Side-chain replacements in a minibinder against a Pyrodictium PadR-family protein

The target is a transcription regulator PadR N-terminal domain-containing protein from Pyrodictium, with the sequence: MVLSVEKAVDKLLRDLRVGLYSIVVLDLLVRRGSLYGYAIRRYLEEAAPGIAPSESTIYDVLKRLEKLGLLESYWARGPAGTMRKYYRTRPGVEEVLYKLVMQLRQLLGNIICDVGGRDNENG

The starting design is a 72-residue helical minibinder: MTKEKLKEILSKLMKKYKMDYSGAVDFAYPQPKGIKAYEKILKEMEPSEDEKEQINNHLDEEYDNYLKEKKQ

A model of the two together, with the target as the first chain:
Amino acid sequence: MVLSVEKAVDKLLRDLRVGLYSIVVLDLLVRRGSLYGYAIRRYLEEAAPGIAPSESTIYDVLKRLEKLGLLESYWARGPAGTMRKYYRTRPGVEEVLYKLVMQLRQLLGNIICDVGGRDNENG
Amino acid sequence: MTKEKLKEILSKLMKKYKMDYSGAVDFAYPQPKGIKAYEKILKEMEPSEDEKEQINNHLDEEYDNYLKEKKQ
């Protein structure tokens, strides 16, 4: 079956965003240490308003990263004393993150996309 | 779903301690008595670990909203 152009673009963008959120979350946790889900979501909303992940998306990302062995979690009391589930990177993730980002930069730098210039405005 | 479960917990606190919604949020988040009461009601709901995480994070959001309205 062939997806429509619009549906294919939407699907690929969604897949790209999930991977991007994984990278951003790993980077955040490497830099900040342990954070709980709402704190992570709040940081992302402040850094990139309008493109921050939904609540369900951030929890899916966190669970995926934990299943992959890149994060671990534990329960502890948060800022006001209530229990929260904190996430932190496992040892070695900083190097994984660096290598991943460098490989993605190389991949993206090799892609030539000039759709706007090639659409030719004469119709 | 988990937002509705949080509102159910807060409603029970409102009734038991005779406070309004804002009072219940301020009680459940920062105060030791409120934390214990909140956690007892949450435990009685027998939530999954994922539900517990999400309900507690919704309380964080409600408390932040409470603080914003209090400053206005």

The site on the target spans a helical region bearing Tyr38, Arg41, Tyr59 and Lys63, and strands bearing Trp75, Arg77, Met83, Arg84, Lys85 and Tyr87. The binder meets this aromatic, positively charged surface mainly with its acidic fourth helix, while its second and third helices reach the target between Arg77 and Thr82.

All complexes described here are computed models, and the binding outcomes are predictions drawn from them, not measurements. Each variant makes one or more replacements in the best binder so far, called the baseline, and is compared with it.

1. Asp50Glu is predicted to bind more weakly than the starting design. The binder's Asp50, on the fourth helix, forms a salt bridge with target Lys63. Glutamate keeps the charge but adds a methylene group, so side-chain length may matter here. The variant cannot be placed reliably on the target, which leaves its own contacts unknown.

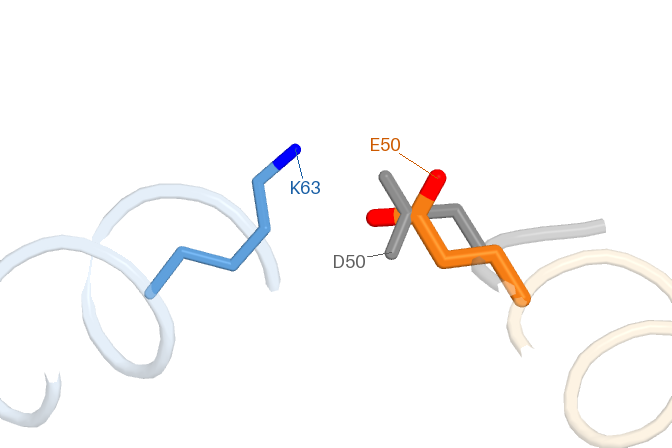
Asp50Glu laid onto the baseline's pose near target Lys63, with the old side chain gray, the new one orange and target residues blue. In every panel, a dashed line is a polar contact in that particular model; the text goes by what most predictions agree on, which may be fewer bonds.

2. With Asp60Tyr, predicted affinity decreases. Further along the same helix, the binder's Asp60 lies against target Tyr38 and pairs with target Arg84. Tyrosine substitutes a bulky neutral ring for the carboxylate, and no dependable binding arrangement emerges. Loss of the salt bridge is a plausible cause.

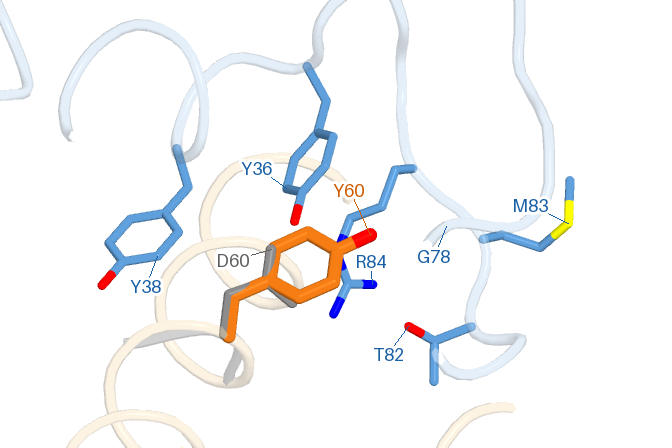
Asp60Tyr superimposed on the baseline's pose, with target Tyr36, Tyr38 and Arg84.

3. Lys3Asn/Glu39Met/Asn57Gln reduces predicted binding. In the baseline, Lys3 on the first helix only grazes target Glu55, and Glu39 on the third forms a salt bridge with target Arg77. The binder's Asn57 rests against target Tyr38 and Tyr59, hydrogen bonding to the former's backbone and to the latter. Removing the acid or lengthening the amide could each be costly, but the modelled complex is uncertain and the effects cannot be separated.

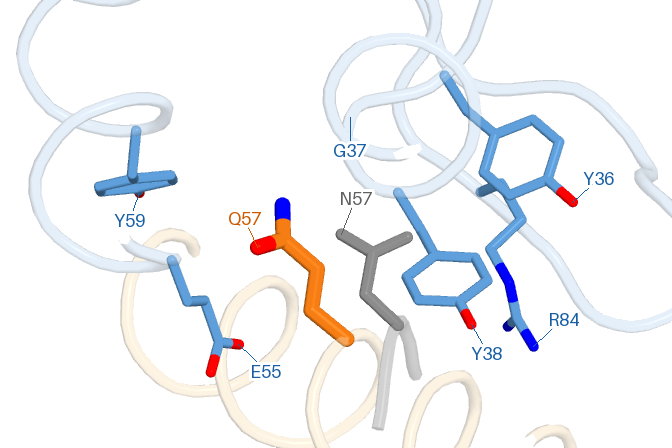
Asn57Gln among target residues including Gly37, Tyr38 and Tyr59.

4. Predicted affinity decreases for Glu49Ala. Near the start of the fourth helix, the binder's Glu49 both leans on target Trp75 and hydrogen bonds to it. Alanine's methyl group offers little reach and no polar atom, so it probably sacrifices these interactions, although the variant's position on the target is unresolved.

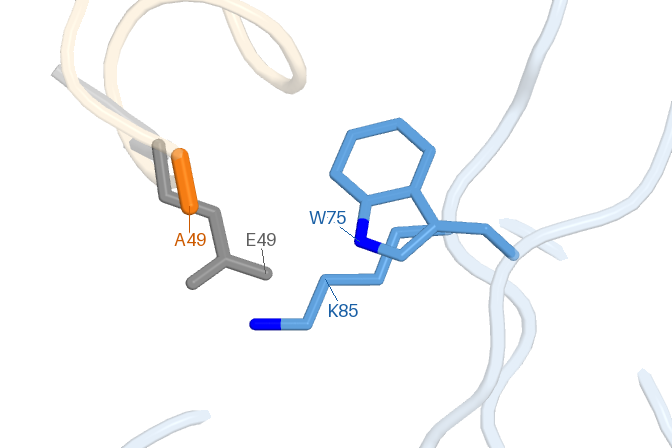
Glu49Ala beside target Trp75 and Lys85.

5. The Asp60Phe variant is predicted to bind more weakly, and it yields no well-defined complex. Phenylalanine could in principle stack with target Tyr38, but it cannot reproduce the aspartate's salt bridge to target Arg84. Together with the tyrosine result, this suggests that a ring does not compensate for the charge.

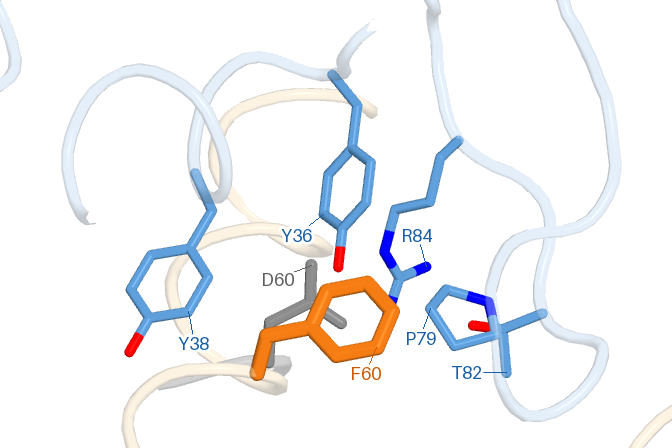
Asp60Phe laid onto the baseline's pose, near target Tyr36, Tyr38 and Arg84.

6. Predicted binding is reduced by Glu53Gln. The binder's Glu53, on the fourth helix, sits among target Tyr59, Trp75, Lys85 and Tyr87 and hydrogen bonds to the last. Glutamine is almost the same size but neutral, which points to a role for the negative charge, perhaps because the lysine is close. The variant's model is too uncertain to confirm this.

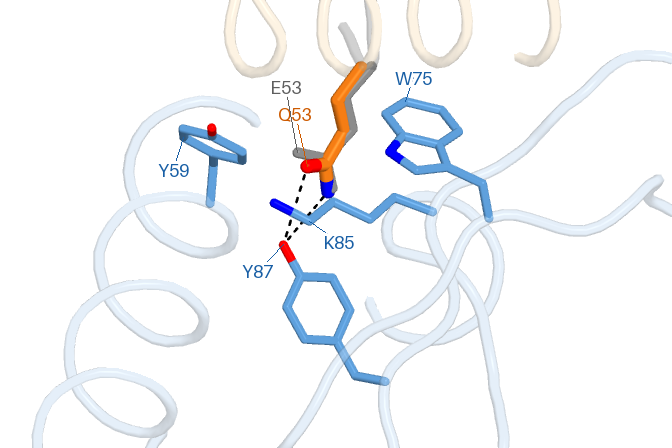
Glu53Gln with target Tyr59, Trp75, Lys85 and Tyr87.

7. For Tyr29Asn/Glu39Leu/Glu53Trp, predicted affinity decreases. The binder gives up the second-helix ring that touches target Ala80, the acid paired with target Arg77, and the carboxylate bonded to target Tyr87. Tryptophan may also be too large for position 53. Without a reliable complex, and with simultaneous changes, no single cause can be assigned.

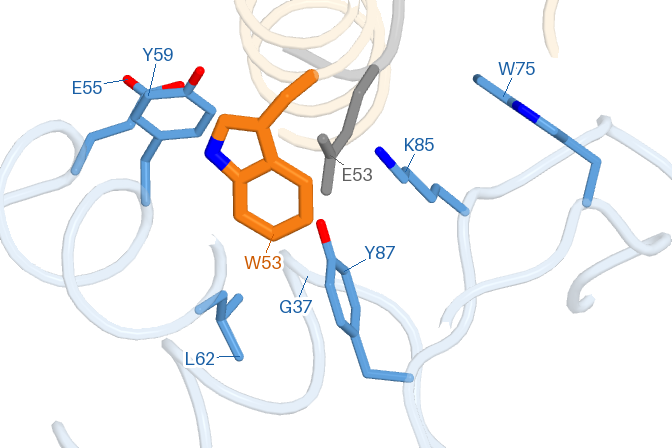
Glu53Trp among target residues including Tyr59, Trp75, Lys85 and Tyr87.

8. Glu49Leu is predicted to bind more weakly. Leucine offers target Trp75 more nonpolar surface than alanine does, yet this variant also lacks a convincing placement. Neither side chain can make the glutamate's hydrogen bond, so polarity or charge seems to matter more here than bulk alone.

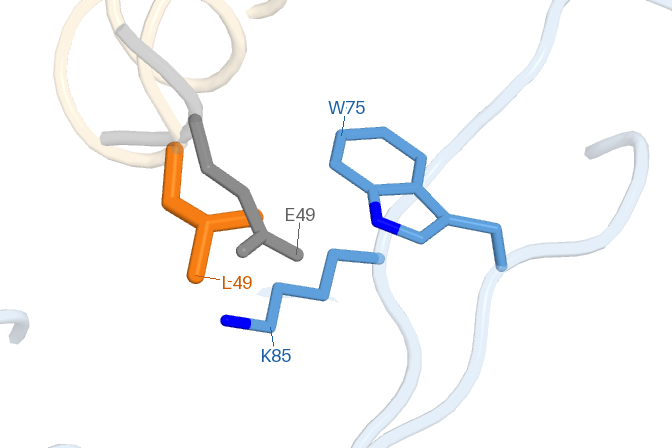
Glu49Leu superimposed on the baseline's pose, beside target Trp75 and Lys85.

9. With Glu53Leu, predicted binding is reduced, and the starting design remains the baseline. Leucine might suit the surrounding target rings, but it can neither hydrogen bond to target Tyr87 nor complement target Lys85. Its actual contacts are undetermined. The glutamine, tryptophan and leucine variants are all consistent with a preference for an acid.

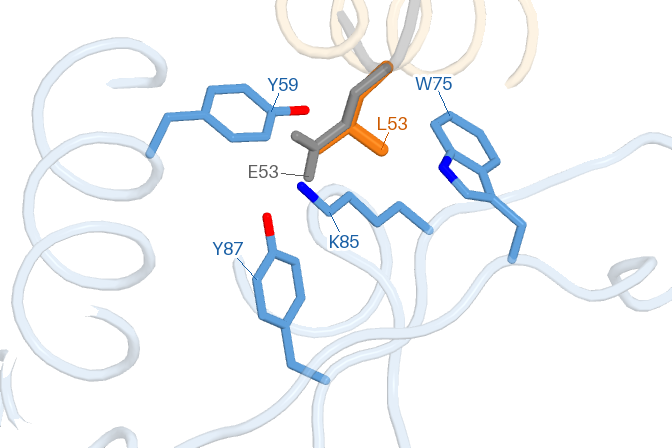
Glu53Leu laid onto the baseline's pose, with target Tyr59, Trp75, Lys85 and Tyr87.

10. Lys52Tyr is predicted to bind more tightly and becomes the baseline. The binder's Lys52, on the fourth helix, lies against target Trp75; tyrosine keeps that contact and also reaches target Met83. Elsewhere, binder Asp60 gains a hydrogen bond to target Tyr36, while binder Asn57 loses its bond to the target Tyr38 backbone and its packing against target Tyr59. The broader nonpolar contact and new bond may outweigh these losses.

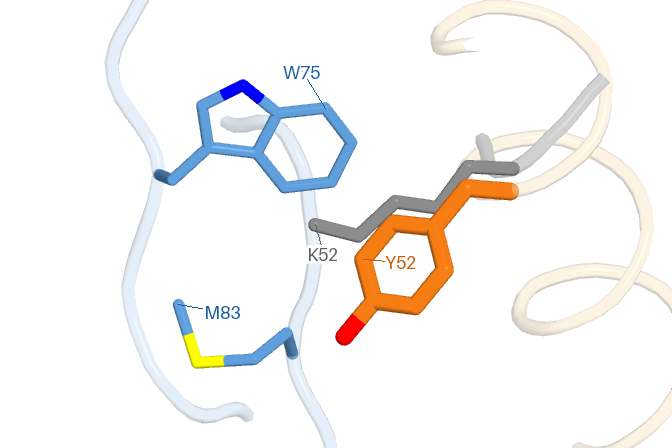
Lys52Tyr beside target Trp75 and Met83.

11. Asp60Phe, now in the Tyr52 background, greatly reduces predicted binding. Here the aspartate contacts target Tyr36 and Tyr38, hydrogen bonds to the former and pairs with target Arg84. Phenylalanine can supply neither polar interaction, which probably explains the drop, though again no trustworthy complex is obtained.

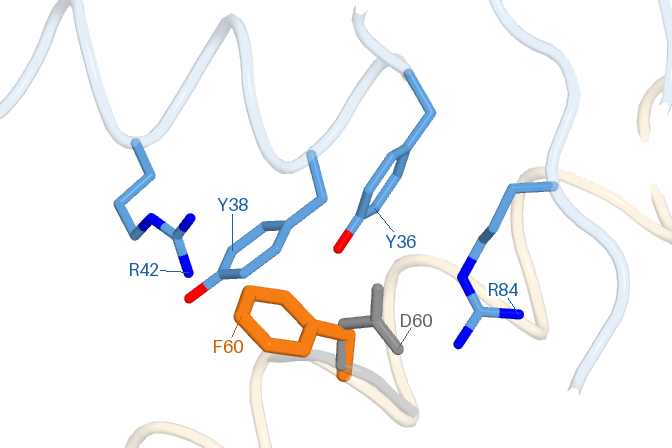
Asp60Phe superimposed on the baseline's pose, with target Tyr36, Tyr38, Arg42 and Arg84.

12. Predicted affinity increases with Tyr52Lys/Asn56Ser/Asn57Asp, and all three replacements are carried forward. Restoring lysine keeps the contact with target Trp75 but gives up target Met83. Binder Asn56 hydrogen bonds to the target Met83 backbone, whereas Ser56 uses its own backbone to bond to target Arg84, which both residues touch. Binder Asp57 retains the bond to target Tyr59, recovers the bond to the target Tyr38 backbone and adds contact with target Gly37. Binder Glu53 also regains contact with target Trp75. A carboxylate is a good acceptor for a backbone NH, making Asp57 a plausible contributor, but its effect is not isolated.

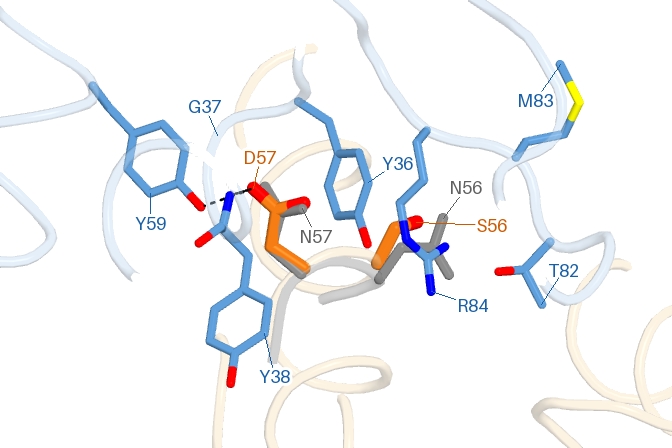
Asn57Asp and Asn56Ser with target residues including Gly37, Tyr38, Tyr59, Met83 and Arg84.

13. Asp60Glu is predicted to bind far more tightly, giving a new baseline. Glutamate preserves the aspartate's interactions with target Tyr36, Tyr38 and Arg84 and adds a salt bridge to target Arg42. Binder Asp57 now pairs with target Arg84, and binder Glu39 bonds to the target Met83 backbone. In exchange, binder Ile35 loses target Thr82, and binder Ser56 loses its bond and packing with target Arg84. The extra methylene appears to extend the reach of the charge that the aromatic replacements remove.

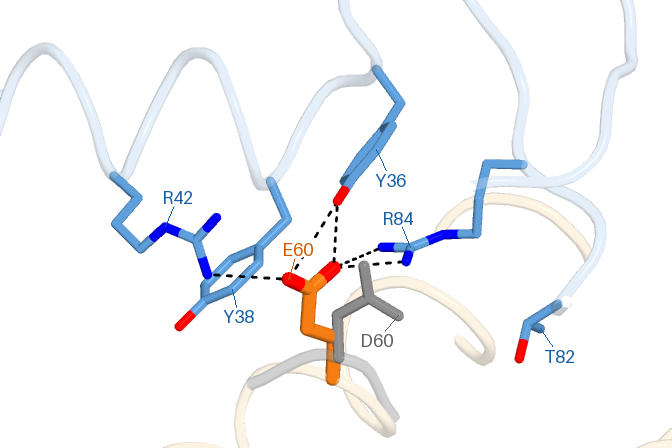
Asp60Glu with target Tyr36, Tyr38, Arg42, Thr82 and Arg84.

14. With Ile35Thr/Gln54Met/Glu60Gly, predicted affinity decreases sharply. In the baseline, binder Ile35 touches target Gly81 and binder Gln54 rests on target Tyr59. Glycine removes the side chain linking target Tyr36, Arg42 and Arg84, and it also tends to destabilize helices. It is a likely contributor, but the binding geometry is unresolved and the other replacements may share responsibility.

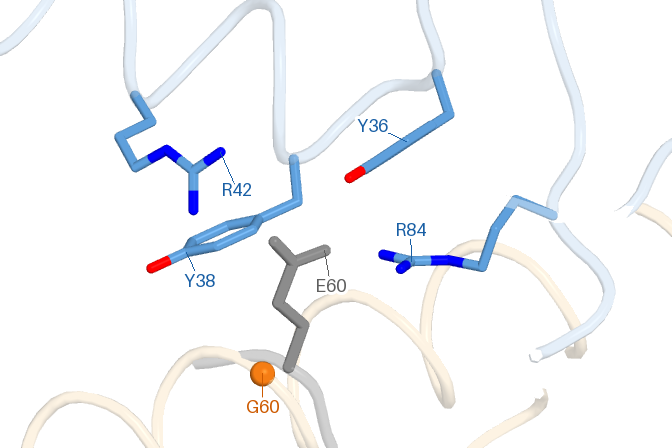
Glu60Gly laid onto the baseline's pose, near target Tyr36, Tyr38, Arg42 and Arg84.

15. Predicted binding is greatly reduced for Glu39Asp/Asp57Trp/Asp64Leu. The shorter Asp39 loses target Arg77 and Met83 and finds no stable partner. Binder Trp57 spreads across target Gly37, Tyr38, Arg41, Glu55, Ile58, Tyr59 and Leu62, but forfeits the aspartate's hydrogen bonds and salt bridge. Binder Leu64 still touches target Tyr38, without the former hydrogen bond to it or the salt bridge to target Arg42. Binder Tyr29 newly touches and bonds to target Arg84, and binder Ile35 regains target Thr82. For the set as a whole, wider packing apparently cannot replace the lost polar interactions.

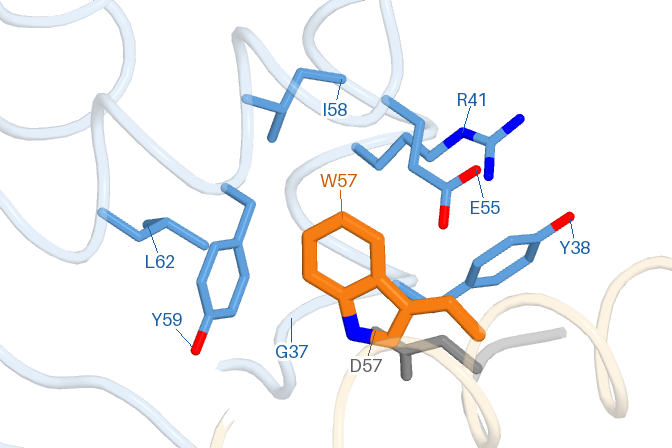
Asp57Trp among target Gly37, Tyr38, Arg41, Glu55, Ile58, Tyr59 and Leu62.

16. Gln54Glu/Ser56Tyr/Asp64Glu is predicted to bind much more weakly. Binder Glu54 stays against target Tyr59, and Glu64 keeps the aspartate's interactions with target Tyr38 and Arg42. Binder Tyr56 lies on target Met83, which serine only brushes. Binder Ile35 regains target Thr82, while binder Glu39 loses its bond to the target Met83 backbone. These modest changes do not explain so large a decrease.

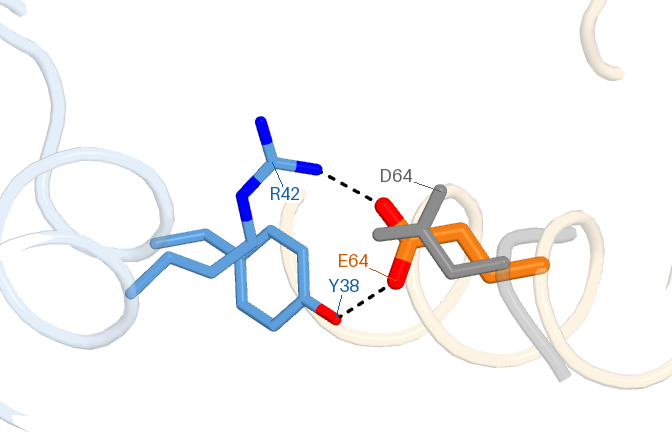
Asp64Glu beside target Tyr38 and Arg42.

17. With Gln54Leu, predicted affinity decreases steeply. The binder's Gln54 only rests against target Tyr59, something leucine might be expected to do as well, yet the variant has no reliable placement. The contacts do not account for this sensitivity. The methionine and glutamate variants fit a preference for a neutral amide, although both carry other replacements.

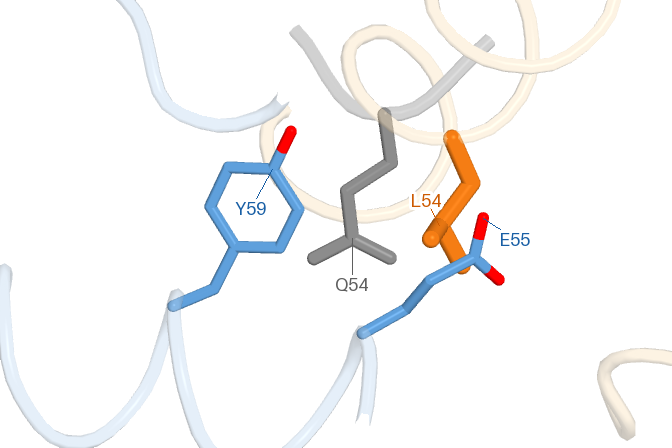
Gln54Leu beside target Glu55 and Tyr59.

The best design is variant 13, which differs from the start by Asn56Ser/Asn57Asp/Asp60Glu. Its interface is modelled with confidence, and it is predicted to bind far more tightly than the starting design. Its sequence is: MTKEKLKEILSKLMKKYKMDYSGAVDFAYPQPKGIKAYEKILKEMEPSEDEKEQISDHLEEEYDNYLKEKKQ

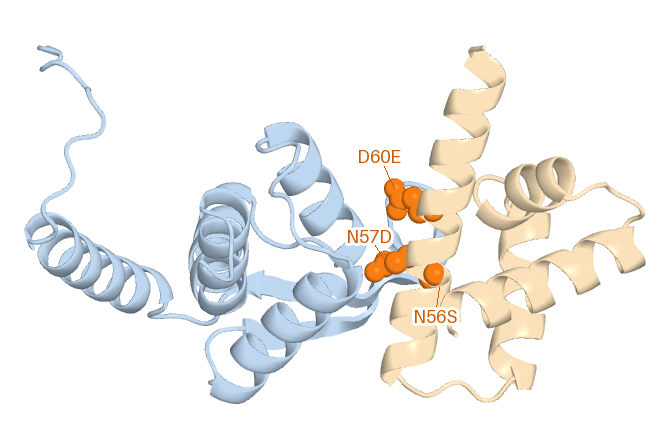
The whole final complex, with the target pale blue, the binder pale orange and the side chains that differ from the start as orange spheres.

Against this target, the predictions favor a helix whose carboxylates meet basic residues while hydrogen bonding to neighboring aromatic ones. The clearest preference is for glutamate at binder position 60, engaging target Tyr36, Tyr38, Arg42 and Arg84. Single replacements also support keeping binder Glu49 at target Trp75, Asp50 at target Lys63, Glu53 near target Lys85 and Tyr87, and Gln54 against target Tyr59. Support for binder Glu39, Ser56, Asp57 and Asp64 comes only from combined changes. Position 52 accepts lysine or tyrosine against target Trp75; tyrosine improves predicted binding in the starting design but is untested in the final one.

The predictions disfavor exchanging the interface acids for neutral, aliphatic or aromatic side chains, even when packing increases. They also distinguish between acids by length: the aspartate-to-glutamate change that greatly improves predicted binding at position 60 reduces it at position 50.